The target was the SRCR domain of the Drosophila melanogaster protein bark beetle.

Target sequence: VRLVGGAGANEGRLQVYLKGRWGTVCDYGWNVLNAALVCHQLGYSLNPQDWRLLRSQLPNAGTSEDILMANVRCTLQDRDVTKCRAEYEFENTCSHENDVGLRCY

Starting minibinder sequence: AREELQRIYEAIDERPPVDVLREILRVSAEQGFSLEFLTDVLDEILENQSFVFRAGGVTVEYDPERDGPNDFEIRQVLILYLVLLYYALERRDQ

All structures and binding effects described here were predicted by computation, and none was measured.

## Design 1

The starting binder, the initial reference, received Leu5 to Ala, Ile45 to Arg, Gln49 to Lys and Tyr87 to Phe. The variant was predicted to bind worse. Tyr87 had rested against target His40 and Arg79, so its hydroxyl may have mattered, but the new complex was too uncertain to interpret.

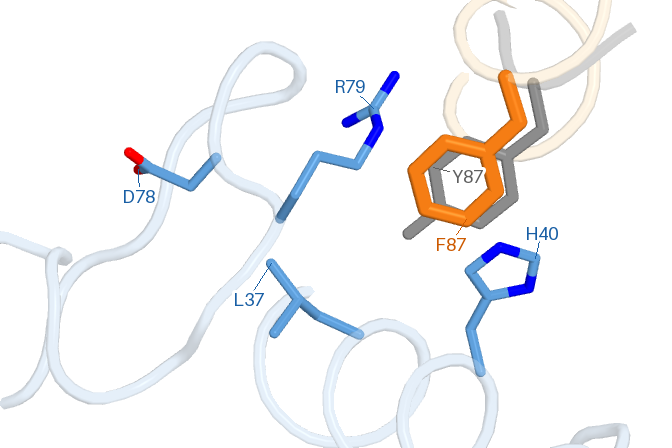
Tyr87 to Phe, with the old side chain gray, the new one orange, and target Leu37, His40, Asp78 and Arg79 blue. Throughout, dashed lines are the polar contacts of just the one model drawn; the text follows the consensus of the predictions, so the two can differ.

## Design 2

With Gln76 to Thr, Ile79 to Tyr, Tyr86 to Leu and Glu90 to Asp, predicted binding was far worse. All four original residues faced the target from helix 4, together contacting its Val32, Leu33, Leu76, Gln77 and Arg79. No reliable binding geometry emerged, and no single substitution could be blamed.

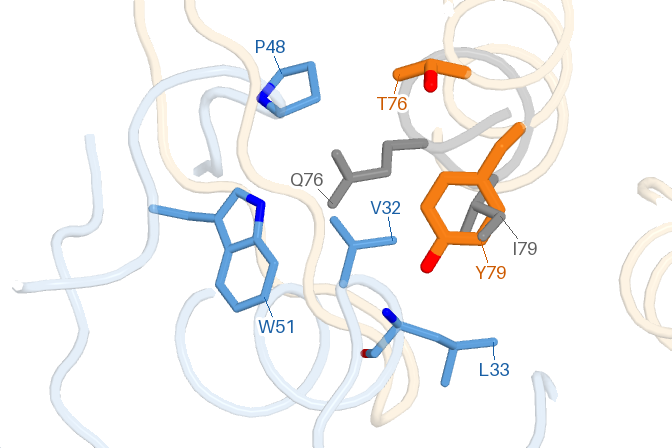
Ile79 to Tyr and Gln76 to Thr, overlaid on the reference pose near target Val32, Leu33, Pro48 and Trp51.

## Design 3

A variant carrying Arg2 to Lys, Gln49 to Glu and Gly68 to Asn was predicted to bind far worse. It could not be placed with confidence, and none of the replaced residues had consistently touched the target, so contacts did not explain the loss.

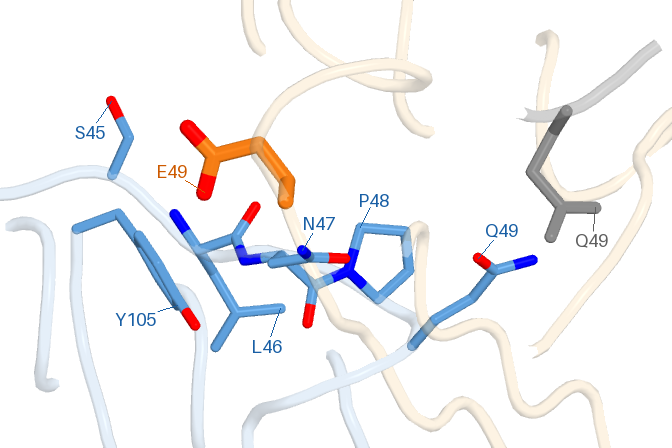
Binder Gln49 to Glu, overlaid on the reference pose near target Ser45 through Gln49 and Tyr105.

## Design 4

Leu46 to Gly, Ile79 to Glu, Glu90 to Asn and Arg91 to Leu worsened predicted binding. Binder Ile79 had lain against target Val32 and Leu33, nonpolar neighbors ill suited to a carboxylate, and neutral Asn90 could not preserve the salt bridge to target Arg79. Either change could have contributed, although the variant's placement was uncertain.

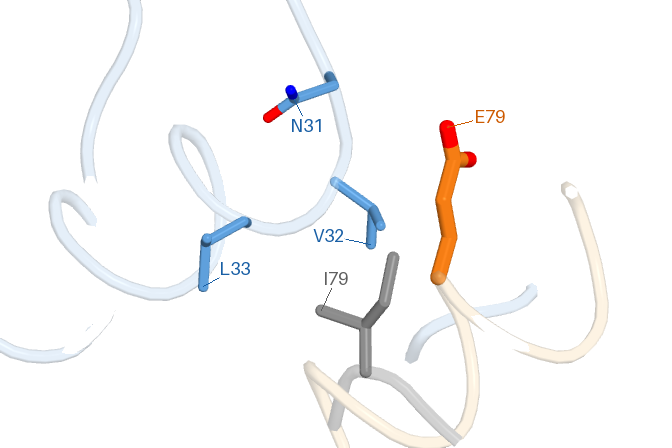
Ile79 to Glu beside target Asn31, Val32 and Leu33.

## Design 5

After Leu80 to Lys and Arg91 to Lys, the binder was predicted to bind worse. Only Leu80 had been at the interface, against target Pro48. A charge may have been unwelcome beside that nonpolar ring, but there was no dependable model of the complex. The starting binder remained the reference.

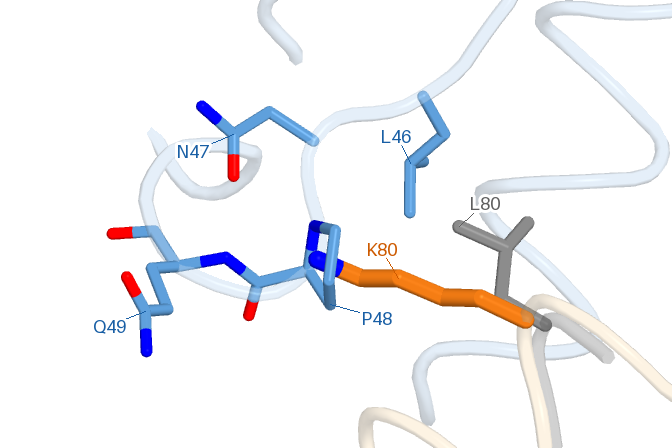
Leu80 to Lys, overlaid on the reference pose near target Leu46 through Gln49.

## Design 6

Combining Tyr62 to Phe, Asp63 to Val, Gln76 to Glu and Leu82 to Ile improved predicted binding, and this design became the reference. Ile82 retained the contact with target Leu76, while Glu76 only grazed target Val32 and Trp51. The binder shifted: its Gln6 moved a hydrogen bond from the target's Leu76 backbone to Gln77, and its Tyr9 lost one to target Asn31. These exchanges offered no clear reason for the gain.

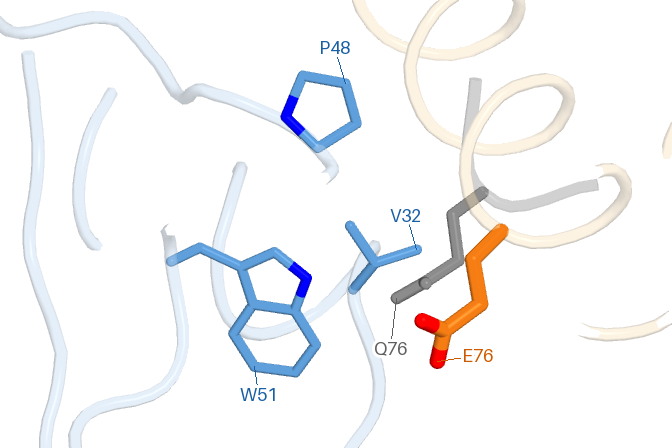
Gln76 to Glu beside target Val32, Pro48 and Trp51.

## Design 7

Val41 to Asp, Tyr81 to Leu and Tyr87 to Glu gave a design predicted to bind better, and all three were carried forward. Of these positions only 87 met the target, where glutamate made a hydrogen bond to His40 that tyrosine had lacked. A carboxylate is a good acceptor for histidine, making this a plausible contributor. However, the binder also shifted, restoring the bond from Gln6 to the backbone of target Leu76.

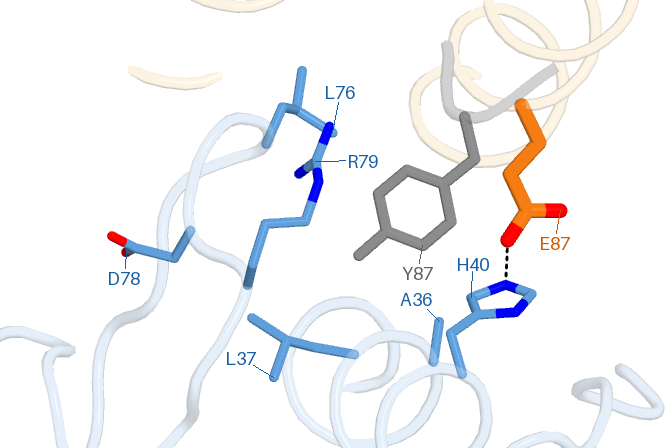
Tyr87 to Glu, with target residues including His40, Leu76 and Arg79.

## Design 8

Predicted binding fell with Glu61 to Arg and Glu87 to Asn. Position 61 brushed target Gln49 both before and after, whereas Asn87 lost hold of target His40. Asparagine is neutral and one carbon shorter than glutamate, and may have lacked the necessary reach.

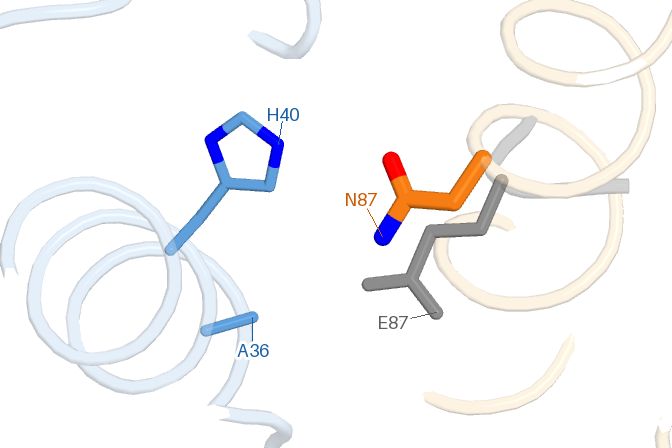
Glu87 to Asn beside target Ala36 and His40.

## Design 9

The variant with Tyr9 to Glu and Glu87 to Phe was predicted to bind worse. Phe87 lay against target His40, Leu46 and Arg79 but could not keep the hydrogen bond to the histidine. The bonds from binder position 9 to target Asn31 and from Gln6 to the target backbone also disappeared. New contacts apparently did not compensate.

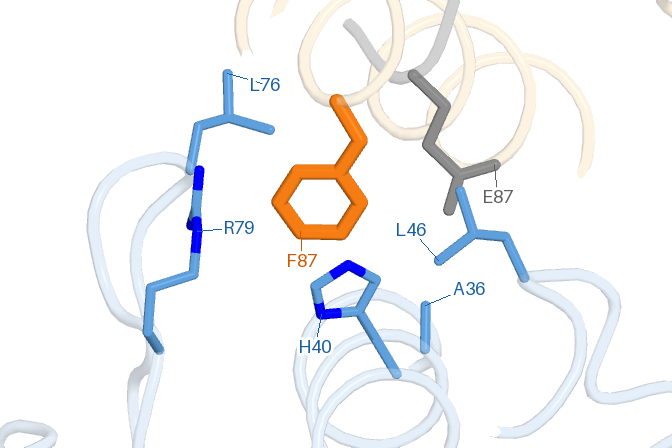
Glu87 to Phe, with target residues including His40, Leu46 and Arg79.

## Design 10

Gln6 to Lys and Tyr9 to Gln made predicted binding far worse. Lys6 hydrogen bonded to target Gln77 instead of the Leu76 backbone and left Thr75 behind. Gln9 still touched target Leu33 but made no bond to Asn31. Helix 1 therefore seemed to need particular side-chain shapes as well as polarity.

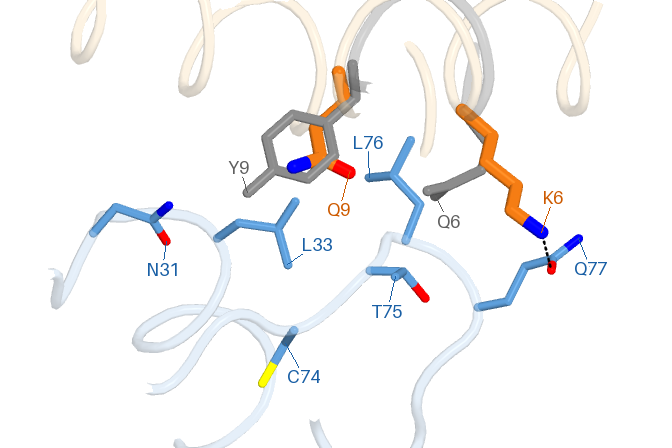
Gln6 to Lys and Tyr9 to Gln beside target Asn31, Leu33 and Cys74 through Gln77.

## Design 11

Phe62 to Met, Ile79 to Thr, Tyr86 to Val and Glu90 to Gln produced a design predicted to bind worse. In a shifted complex, Met62 lost the contact with target Pro48 that Phe62 had by then acquired, and the smaller, polar Thr79 scarcely reached target Val32 and Leu33. Gln90 traded the salt bridge with target Arg79 for a hydrogen bond to His40. Both looser packing and the missing charge were possible causes.

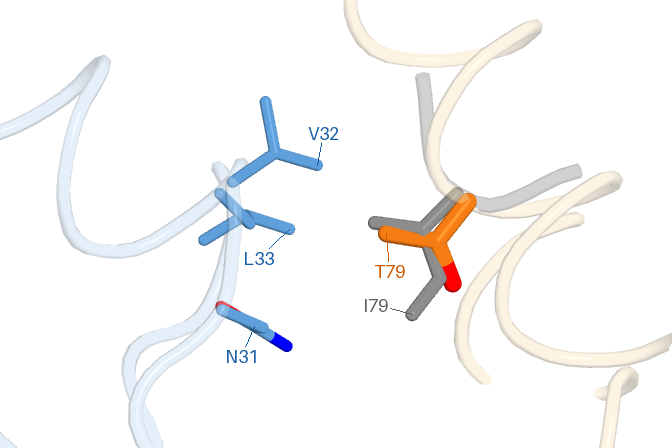
Ile79 to Thr beside target Asn31, Val32 and Leu33.

## Design 12

With Leu25 to Ile and Leu85 to Met, the binder was predicted to bind better and became the reference. Neither position engaged the target before or after. An effect on the binder's own packing was conceivable, but the contacts gave no explanation.

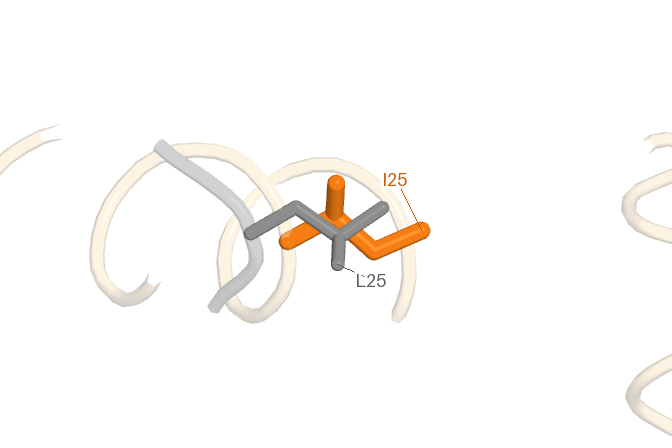
Leu25 to Ile, with no target residue near enough to draw.

## Design 13

Val52 to Thr and Gly68 to Asn left predicted binding essentially unchanged, and neither was kept. Thr52 stayed off the interface, and Asn68 gained only a glancing contact with target Leu54, presumably too little to matter.

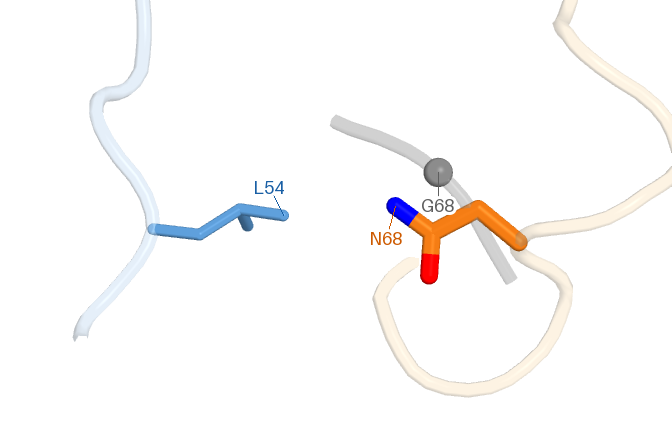
Gly68 to Asn beside target Leu54.

## Design 14

Together, Ala1 to Pro, Arg2 to Lys, Pro16 to Glu and Phe72 to Asp gave better predicted binding and a new reference. Yet Asp72 gave up phenylalanine's contact with target Trp51, and binder Pro69 parted from target Leu54. Those contacts appeared dispensable, although their loss did not account for the improvement.

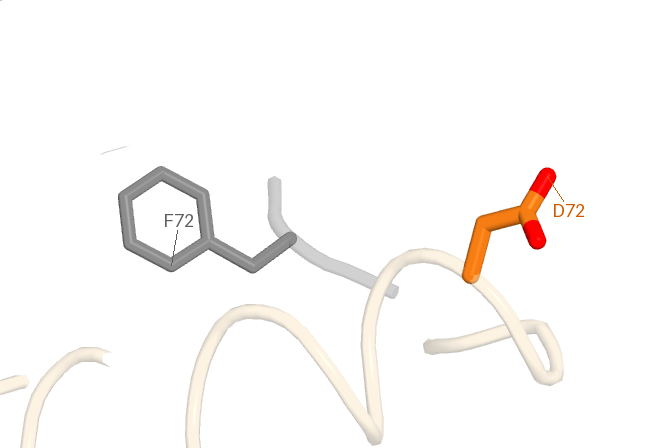
Phe72 to Asp, with the old binder overlaid on the new pose and no target residue near enough to draw.

## Design 15

The design bearing Tyr9 to Gln and Asp13 to Tyr was predicted to bind far worse. In the reference, Tyr9 hydrogen bonded to target Asn31 and Arg73, and Asp13 formed a salt bridge with that arginine. The replacements still touched the target but made none of these bonds, suggesting that this patch needed matched polar partners.

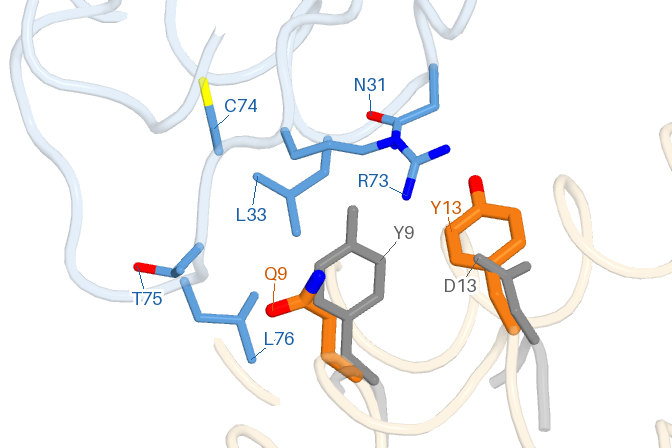
Tyr9 to Gln and Asp13 to Tyr, with target residues including Asn31, Leu33 and Arg73.

## Design 16

Predicted binding dropped sharply with Tyr9 to Leu and Glu90 to Arg. Leu9, lacking a hydroxyl, lost tyrosine's hydrogen bonds and contacted only target Leu76. Arg90 put a positive charge beside target Arg79, probably turning an attraction into a repulsion. The two effects could not be separated.

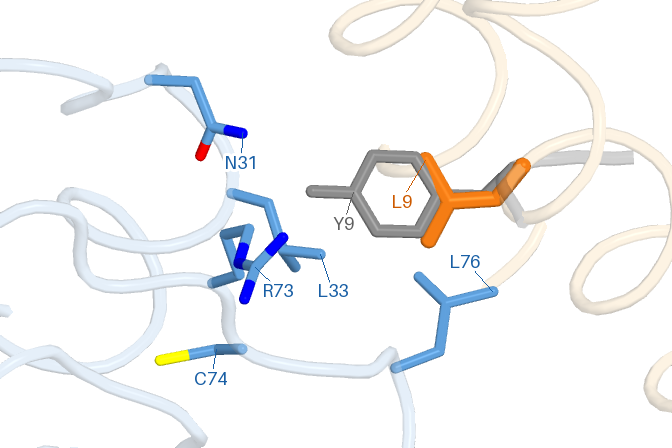
Tyr9 to Leu, with target residues including Asn31, Arg73 and Leu76.

## Design 17

Gln6 to Glu, Val18 to Ala, Val63 to Arg and Val83 to Ile yielded a variant predicted to bind worse. Glu6 bonded to target Gln77 instead of the Leu76 backbone, perhaps because a carboxylate cannot donate a hydrogen bond as an amide can. The larger Ile83 reached target Val32 while binder Leu80 lost it. Arg63 kept its bond to target Gln49, which used the binder's backbone.

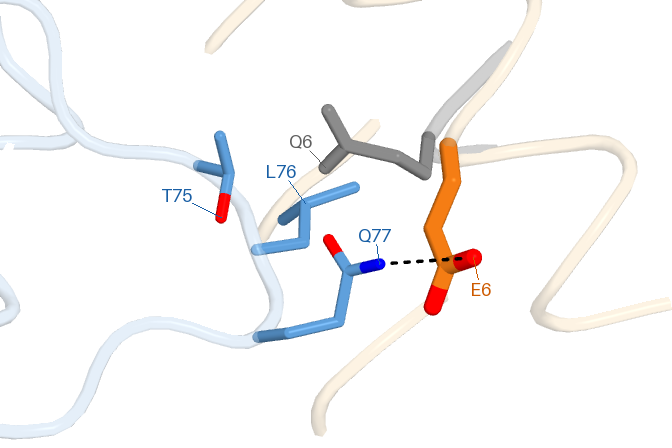
Gln6 to Glu beside target Thr75, Leu76 and Gln77.

## What the predictions favored

Design 14, which also carried the substitutions of designs 6, 7 and 12, was the best overall. It was predicted to bind far better than the starting binder, through a confidently modelled interface.

Final sequence: PKEELQRIYEAIDEREPVDVLREIIRVSAEQGFSLEFLTDDLDEILENQSFVFRAGGVTVEFVPERDGPNDDEIREVLILLIVLMYEALERRDQ

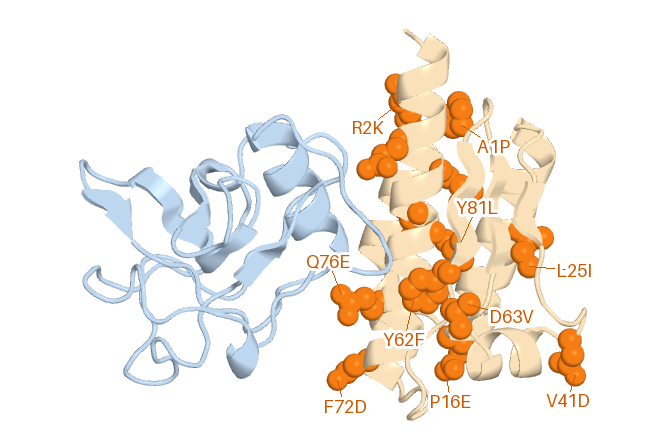
The final complex, with the target pale blue, the binder pale orange and side chains differing from the start as orange spheres.

The predictions favored a nonpolar center on helix 4, with binder Ile79, Leu80, Ile82, Val83 and Tyr86 covering target Val32, Leu33, Pro48 and Leu76. Acidic side chains surrounded it: binder Asp13, Glu76 and Glu90 paired with target Arg73, Arg52 and Arg79, respectively, and Glu87 hydrogen bonded to target His40.

On helix 1, they favored glutamine at position 6 for the backbone of target Leu76, and tyrosine at position 9 to cover target Leu33 while bonding to Asn31 and Arg73. Nonpolar binder Val60 and Phe62 added packing against target Pro48, and the backbone at position 63 held target Gln49.

The predictions disfavored replacing binder Gln6 or Tyr9, placing polar side chains at 79 or 80, and removing the acids at 13, 87 or 90. Because every substitution came with others, each preference remained an inference from combined changes.